Interviewer: The target is a DUF1569 domain-containing protein from Bacteroidota: MTCHQMICHIGDLFRMAKGEMKAQEYGAIPAGEIHAMARAGKTVPVPKGFDQQKGEGTQPTDFKKDIDTLKQLIDEFNSLPADRIFSPHPYFGNMTKEEWLGLANYHINYHLEQFGV

The starting antibody Fv, numbered sequentially along each chain, is: VH: EVQLVESGGGVVQPGRSLRLSCAASGFYLFIFNMHWVRQAPGKGLEWVAVIYAAGGEIYYADSVKGRFTISRDNSKSTLYLQMNNLRAEDTAVYYCARVIDRMTDGIINNTTAMAYWGQGTLVTVSS VL: QSVLTQPPSVSAAPGQKVTISCSGSSSNIGSNDVSWYQQLPGTAPKLLIYDNNKRPSGIPDRFSGSKSGTSATLGITGLQTGDEADYYCGTYDSSLDVEVFGGGTKLTVL

Co-folded model of the target and the binder:
Amino acid sequence: MTCHQMICHIGDLFRMAKGEMKAQEYGAIPAGEIHAMARAGKTVPVPKGFDQQKGEGTQPTDFKKDIDTLKQLIDEFNSLPADRIFSPHPYFGNMTKEEWLGLANYHINYHLEQFGV
Amino acid sequence: EVQLVESGGGVVQPGRSLRLSCAASGFYLFIFNMHWVRQAPGKGLEWVAVIYAAGGEIYYADSVKGRFTISRDNSKSTLYLQMNNLRAEDTAVYYCARVIDRMTDGIINNTTAMAYWGQGTLVTVSS
Amino acid sequence: QSVLTQPPSVSAAPGQKVTISCSGSSSNIGSNDVSWYQQLPGTAPKLLIYDNNKRPSGIPDRFSGSKSGTSATLGITGLQTGDEADYYCGTYDSSLDVEVFGGGTKLTVL
């Protein structure tokens, strides 16, 4: 996954949380199956519709434009009520606003380390 | 900086209960599988329990099933081990451990490899 | 009795190499990725190898891991006196639905 694809993928996490992408319909894989794949060193599937490597999800356009879009998504998400009910994550289930922000921050920081800190 | 700090160990009589806590900092607890591992004096490592991030699945070693309960409070960033009906063979240093960071194509892919460990807390069960 | 079998001890001189074996079964090493841990005296365990052969950041490349069939091997080259420790293999057992550790191997550097 390229840096540009990752920017778009992180944006899709916020779209998933707000229900703007159909995350509910992808969360069919039982958590126990995901755990067994991870333990065996098998590739864990990306939720359908979110796999940048398969051309799914929000596709890269212009790098500056896509960064500005991500900044806008973050600002809009931060403005939402703390007690809002979000769409469930296909693996983590129901998450609070703080947990969605934490997940996005983890993705950002993990990929900053991958691309040279 | 990932940090794990265990507490709640002590000396207790057989049949009593203790609750261990593991205070976590530097990471979001809900993202990771978390483990308890114990080590009796002069002995090797013995896995005790795991609570998985996704789905919250829980597994126990046979030696503790029905007596121990692993849980976590993500809002307090704390992992717990409730130990009931303690036996002499439960005497050990108890470690909490977090799995190594692993992500593939934007998907968190927790392994079983325990990269971060606390300092341990000693539980002694003696009459 | 450990589900995973390790030799109780190994020894070698500084600068030499050793291997530490970990024997299991199809339900554990044969099906699942293996980790290796170093435990220095009086300290918590430290992850040396994950996913059979990968090193976490900060682990020198003189530590290596491999897996074949139902056995795993930790290799240590250029032995130093600071390598004296107990070494454990670990993996998941799919038939028991538990994590398992080997019994441990004490490395002495003479």
């Amino acid at each position: 996954m390229t840096c540009h694809q990752m920017i778009c993928h992180i944006g899709d996490l916020f779209r998933m949380a707000k229900g703007e992408m159909k995350a509910q319909e992808y969360g069919a894989i039982p958590a126990g199956e995901i755990h067994a794949m991870a333990r065996a060193g098998k590739t864990v599937p990306v939720p359908k519709g979110f796999d940048q490597q398969k051309g799914e999800g929000t596709q890269p356009t212009d790098f500056k434009k896509d960064i500005d879009t991500l900044k806008q998504l973050i600002d809009e998400f931060n403005s939402l009520p703390a007690d809002r009910i979000f769409s469930p994550h296909p693996y983590f289930g129901n998450m609070t606003k703080e947990e969605w922000l934490g997940l996005a921050n983890y993705h950002i920081n993990y990929h900053l380390e991958q691309f040279g800190v | 900086e990932v940090q794990l700090v265990e507490s709640g160990g002590g000396v207790v009589q057989p049949g009593r209960s203790l609750r261990l806590s593991c205070a976590a900092s530097g990471f979001y607890l809900f993202i990771f599988n978390m483990h308890w591992v114990r080590q009796a004096p002069g002995k090797g490592l013995e896995w005790v329990a795991v609570i998985y991030a996704a789905g919250g699945e829980i597994y126990y070693a046979d030696s503790v099933k029905g007596r121990f309960t692993i849980s976590r409070d993500n809002s307090k960033s704390t992992l717990y081990l409730q130990m009931n009906n303690l036996r002499a063979e439960d005497t050990a240093v108890y470690y909490c451990a977090r799995v190594i960071d692993r992500m593939t194509d934007g998907i968190i892919n927790n392994t079983t490899a325990m990269a971060y460990w606390g300092q341990g807390t000693l539980v002694t069960v003696s009459s | 009795q450990s589900v995973l079998t390790q030799p109780p001890s190994v020894s070698a001189a500084p600068g030499q190499k050793v291997t530490i074996s970990c024997s299991g079964s199809s339900s554990n090493i044969g099906s699942n990725d293996v980790s290796w841990y170093q435990q220095l005296p009086g300290t918590a365990p430290k992850l040396l190898i994950y996913d059979n052969n990968k090193r976490p950041s900060g682990i020198p490349d003189r530590f290596s891991g491999s897996k074949s069939g139902t056995s795993a091997t930790l290799g240590i080259t250029g032995l130093q006196t600071g390598d004296e420790a107990d070494y454990y293999c670990g993996t998941y057992d799919s038939s028991l639905d538990v994590e398992v550790f080997g019994g441990g191997t004490k490395l002495t550097v003479l």

Designer: All the structures and binding effects here come from computational prediction, not laboratory measurement.

Interviewer: I'm worried the first trial, VH Ala53→Met/Asp101→Trp, might wreck binding. Should I be?

Designer: Yes, binding is predicted to worsen sharply. In the starting design, our incumbent, VH Ala53 grazes target Phe92, while VH Asp101 hydrogen-bonds to target Tyr106 and rests against it and Tyr110. The variant has no reliable pose. The larger side chains may not fit, but neither can be singled out.

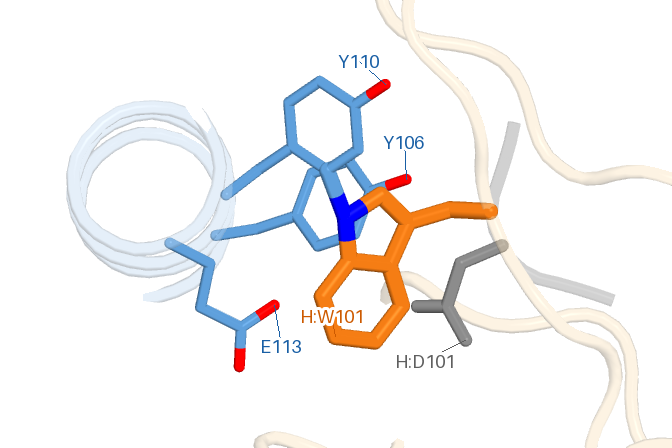
VH Asp101→Trp near target Tyr106, Tyr110 and Glu113, with the old side chain gray, the new one orange and target residues blue. In every panel, a dashed line is a polar contact in that particular model; the discussion ignores those that don't recur across predictions.

Interviewer: Is binding better after VH Glu57→Gln, or not?

Designer: No, it's predicted to be worse. VH Glu57, in CDR-H2, lies against target His35 and hydrogen-bonds to it, whereas glutamine keeps no steady contact. Their shapes are similar, so the charged carboxylate is probably the better partner for this histidine.

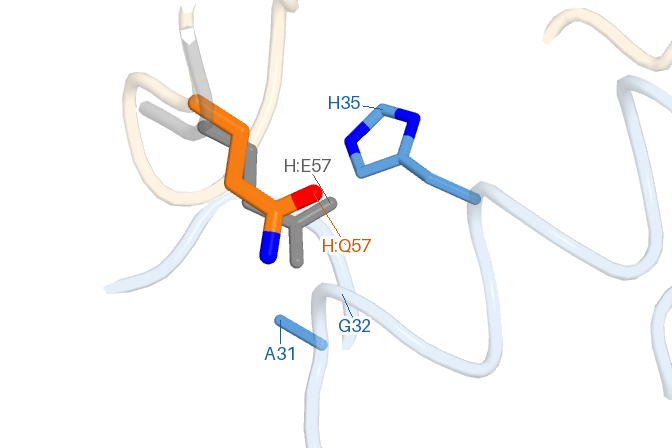
VH Glu57→Gln with target Ala31, Gly32 and His35.

Interviewer: What impact does VH Tyr52→Arg/Ile107→Val have?

Designer: Predicted binding strength decreases. VH Tyr52 touches target His35 and hydrogen-bonds to target Arg39. Arginine merely lies against Arg39, and the bond from VH Glu57 to His35 disappears. VH Val107 meets target Val46 as isoleucine did. Putting like charges together is a plausible cause, though the swaps aren't separated.

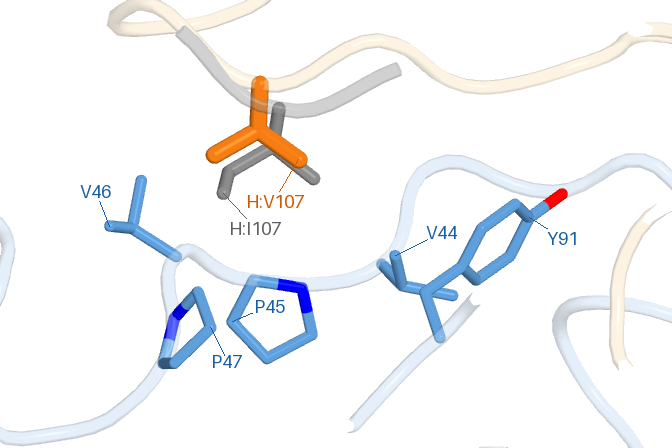
VH Ile107→Val with target Val44, Val46, Pro47 and Tyr91.

Interviewer: Is VH Ile31→Glu deleterious to binding?

Designer: Yes, severely so in the prediction. VH Ile31, in CDR-H1, sits against target Leu103 and Tyr106. Glutamate keeps those contacts and adds a hydrogen bond to the Leu103 backbone, but VH Phe30 loses Leu103 and VH Glu57 loses its bond to target His35. The new bond probably cannot repay the cost of burying a charge on this greasy helix face.

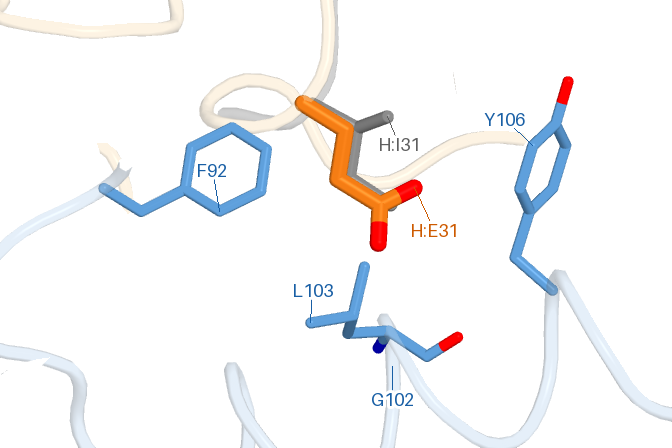
VH Ile31→Glu with target Phe92, Gly102, Leu103 and Tyr106.

Interviewer: Does VH Tyr28→Leu/Asn110→Arg cost us anything?

Designer: Yes, a great deal of predicted binding. VH Tyr28 covers target Gly102 and hydrogen-bonds to target Asn105; leucine keeps only Gly102. VH position 110 just brushes target Ala38 either way. VH Phe30 and Ile31 both leave target Leu103, and VH Glu57 loses its His35 bond. The disturbance spreads beyond the swapped residues, and I can't assign it to either.

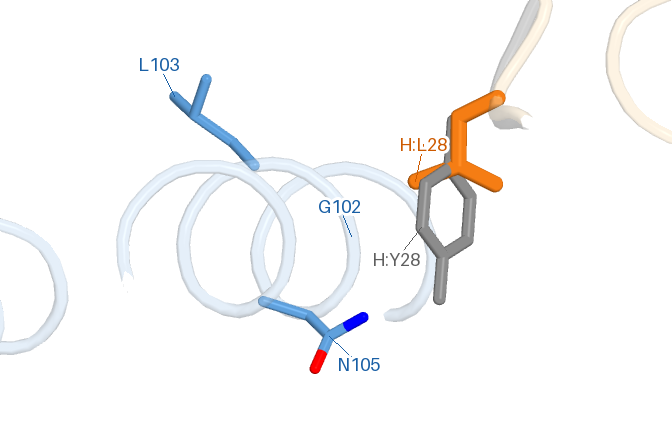
VH Tyr28→Leu with target Gly102, Leu103 and Asn105.

Interviewer: Should I worry about VH Phe30→Glu?

Designer: Yes, binding is expected to fall steeply. The VH Phe30 ring nestles among target Phe92, Met95, Glu99 and Leu103. Glutamate touches only Glu99, another acid. VH Ile108 picks up Leu103, but that apparently can't offset replacing a hydrophobic anchor with a potentially repulsive charge.

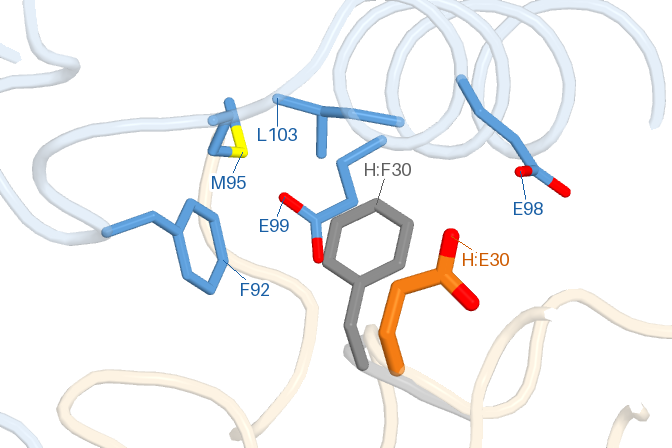
VH Phe30→Glu with target Phe92, Met95, Glu99 and Leu103.

Interviewer: Is binding better after VH Tyr52→Leu/Asn110→Asp?

Designer: Not better; it's predicted to be about the same. VH Leu52 leans on target Arg39 but gives up tyrosine's hydrogen bond to it and the contact with target His35. VH Asp110 hydrogen-bonds to target Tyr91, where asparagine only skimmed Ala38. The changes may cancel, or both may matter little. The incumbent stays.

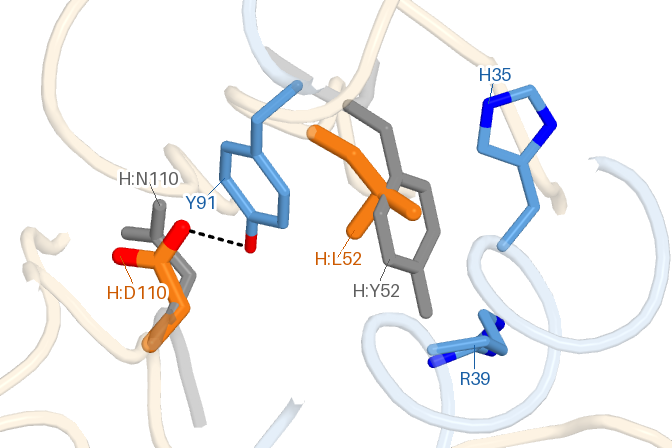
VH Tyr52→Leu/Asn110→Asp with target His35, Arg39 and Tyr91.

Interviewer: Identify the impact of VH Tyr52→Gln/Ile108→Arg.

Designer: Modelled binding strength decreases greatly. VH Ile108, in CDR-H3, fits against target Phe92, Tyr106 and His107, while arginine trades them for Val44. VH Gln52 loses tyrosine's contacts and only grazes target Ala38 and Arg39. Bonds from VH Glu57 to target His35 and VH Asp105 to target Gln53 vanish, as does VH Met103's contact with target His111. I suspect the aromatic cluster disfavors arginine, though glutamine may contribute.

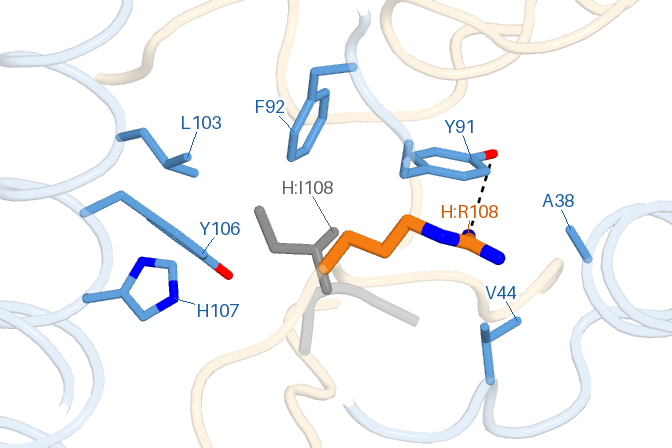
VH Ile108→Arg with target Val44, Phe92, Tyr106 and His107.

Interviewer: Is VH Gly55→Tyr/Asp101→Arg deleterious?

Designer: No, it's roughly neutral in the prediction. VH Tyr55 keeps glycine's backbone bond with target Tyr91 and adds packing against Ile34, His35 and Tyr91. VH Arg101 still hydrogen-bonds to target Tyr106 but leaves Tyr110. Nearby, VH Met103 loses target Tyr106 and His111, and VH Gly106 loses its bond to His107. Gains in CDR-H2 may balance losses in CDR-H3. Neither swap is kept.

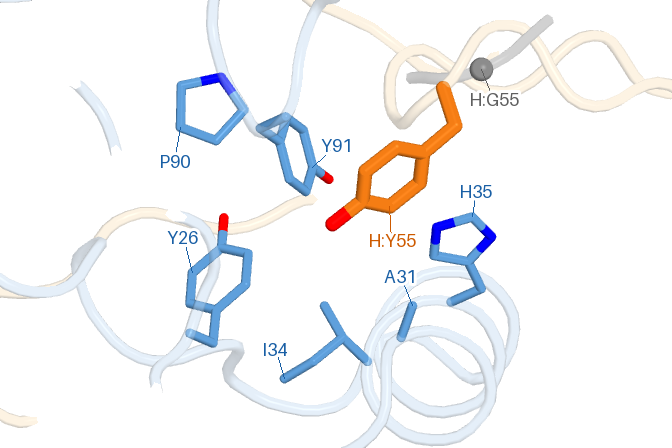
VH Gly55→Tyr with target Ile34, His35 and Tyr91.

Interviewer: Does VH Tyr52→Val cost us anything?

Designer: No, predicted binding roughly holds. Valine gives up target His35 and the hydrogen bond to Arg39, hardly reaching that arginine. However, VL Asp97 gains a backbone hydrogen bond to Arg39, and VL Glu99 forms a salt bridge with it. The tyrosine seems dispensable when Arg39 finds other partners. With no gain, the starting design remains the incumbent.

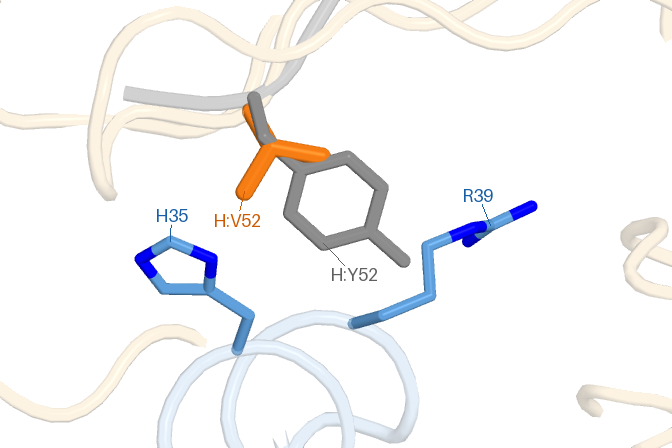
VH Tyr52→Val with target His35 and Arg39.

Interviewer: Could VH Phe32→Met/Glu57→His wreck binding?

Designer: It is predicted to weaken it. VH Met32 meets target Tyr106 as phenylalanine did. VH His57 stays against target His35 but lacks glutamate's hydrogen bond. VH Ile31 also loses target Leu103, and VH Ile108 loses His107. This fits the earlier glutamine result at 57, although losing the ring at 32 could matter too.

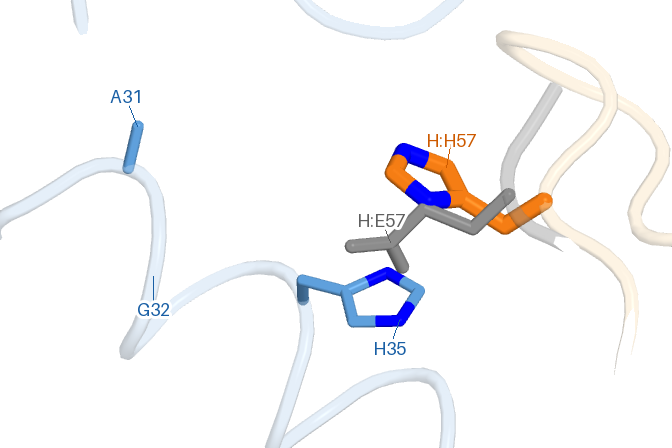
VH Glu57→His with target Ala31, Gly32 and His35.

Interviewer: Is binding better after VH Tyr28→Asn/Ile31→Leu, or not?

Designer: Better, yes, by prediction, and this becomes the incumbent. VH Leu31 keeps target Leu103 and Tyr106 and also reaches Phe92. VH Asn28 drops the bond to target Asn105 and scarcely meets Gly102. VH Phe30 loses target Phe92 and Leu103, and VH Ile108 loses His107. Leucine's branching may suit the hydrophobic patch better, but the swaps came together, and with so many losses the contacts don't fully explain the gain.

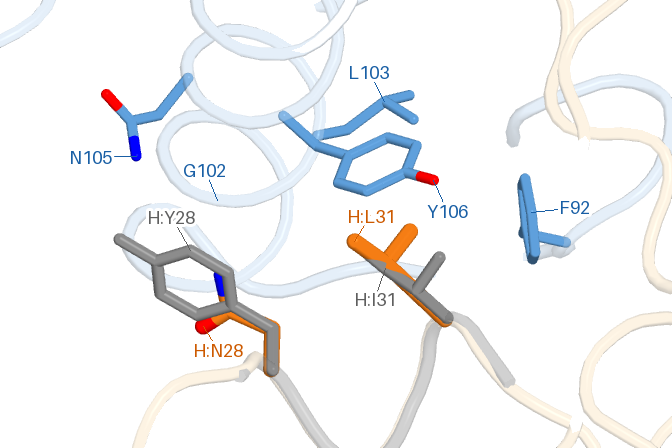
VH Tyr28→Asn/Ile31→Leu with target Phe92, Gly102, Leu103, Asn105 and Tyr106.

Interviewer: What is the impact of VH Gly55→Asn/Asp101→Tyr?

Designer: Predicted binding strength drops far below the new incumbent's. There, VH Gly55 lightly touches target Tyr26, Ala31 and Tyr91, and VH Asp101 retains its hold on Tyr106 and Tyr110. The variant yields no trustworthy pose. A ring at 101 might crowd those tyrosines, as tryptophan may have, but asparagine could also be responsible.

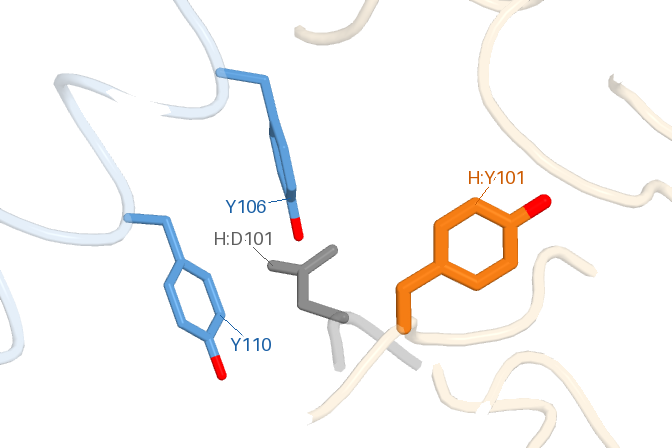
VH Asp101→Tyr laid onto the earlier design's pose, with target Tyr106 and Tyr110.

Interviewer: Is VH Ala54→Tyr deleterious to binding?

Designer: No, it's predicted to be advantageous, and it joins the incumbent. VH Ala54 offers a backbone hydrogen bond to target His35. Tyrosine preserves that and fits against target Ile34, His35, Tyr91 and Phe92. VH Phe30 regains Phe92, while VH Thr112 loses target Arg39. The ring probably fills space between helix and aromatic loop that alanine left empty.

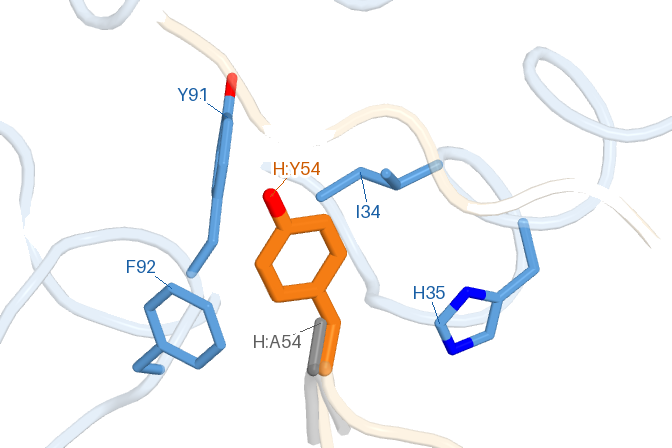
VH Ala54→Tyr with target Ile34, His35, Tyr91 and Phe92.

Interviewer: Does VH Leu31→Ile/Asp101→Leu cost us anything?

Designer: Yes, predicted binding falls heavily. In the incumbent, VH Leu31 contacts target Phe92, Leu103 and Tyr106, and VH Asp101 hydrogen-bonds to Tyr106. No dependable pose emerges for the variant. Isoleucine at 31 was compatible with the starting pose, so I suspect leucine at 101, whose side chain cannot hydrogen-bond, though that swap isn't isolated.

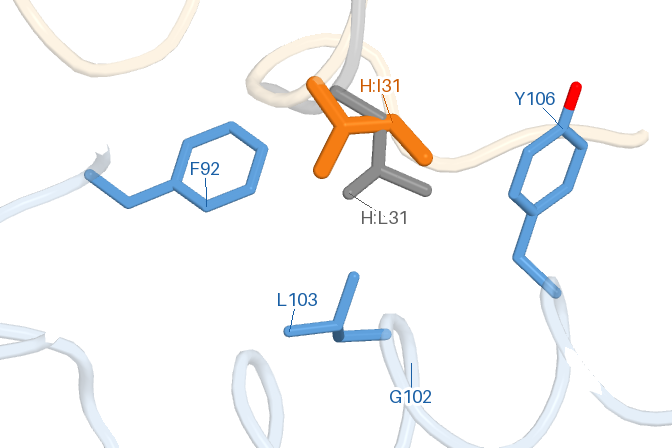
VH Leu31→Ile laid onto the earlier design's pose, with target Phe92, Gly102, Leu103 and Tyr106.

Interviewer: Which design comes out best overall?

Designer: The one carrying VH Tyr28→Asn/Ile31→Leu/Ala54→Tyr. It is predicted to bind far better than the start, with a confidently modelled interface: VH: EVQLVESGGGVVQPGRSLRLSCAASGFNLFLFNMHWVRQAPGKGLEWVAVIYAYGGEIYYADSVKGRFTISRDNSKSTLYLQMNNLRAEDTAVYYCARVIDRMTDGIINNTTAMAYWGQGTLVTVSS VL: QSVLTQPPSVSAAPGQKVTISCSGSSSNIGSNDVSWYQQLPGTAPKLLIYDNNKRPSGIPDRFSGSKSGTSATLGITGLQTGDEADYYCGTYDSSLDVEVFGGGTKLTVL

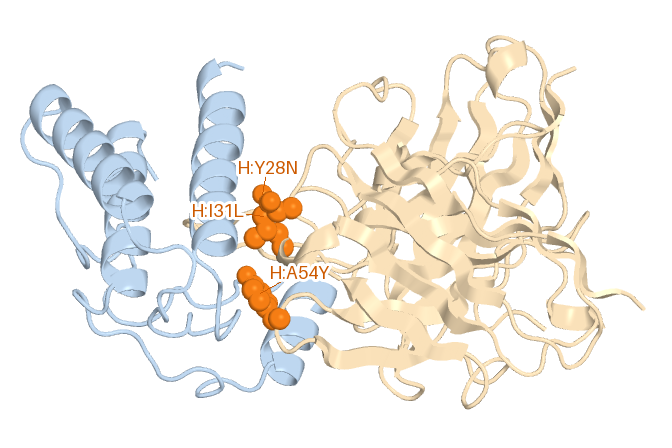
The whole final complex, with the target pale blue, the binder pale orange and side chains that differ from the start as orange spheres.

Interviewer: What does this target want from a binder?

Designer: The predictions favor hydrophobic side chains around target Tyr91, Phe92, Leu103 and Tyr106: phenylalanine at VH 30, leucine at 31, tyrosine at 54 and isoleucine at 108. VH Phe32 and Met103 also cover Tyr106, and VH Ile107 meets the loop around target Val46.

Polar contacts complete the modelled interface. VH Asp101 bonds to target Tyr106, VH Asp105 to Gln53, and the VH Gly106 backbone to His9 and His107. VH Tyr52 and VL Asn32, Asp33 and Tyr92 surround target Arg39. VH 52 can also take valine, and VH 28 needs no ring. Glutamate is favored over glutamine at VH 57, although it isn't a steady contact in the final model.

The predictions argue against acids at VH 30 and 31. Less certainly, because these came in paired swaps, they disfavor arginine at VH 52 or 108, and aromatic or hydrophobic replacements for VH Asp101.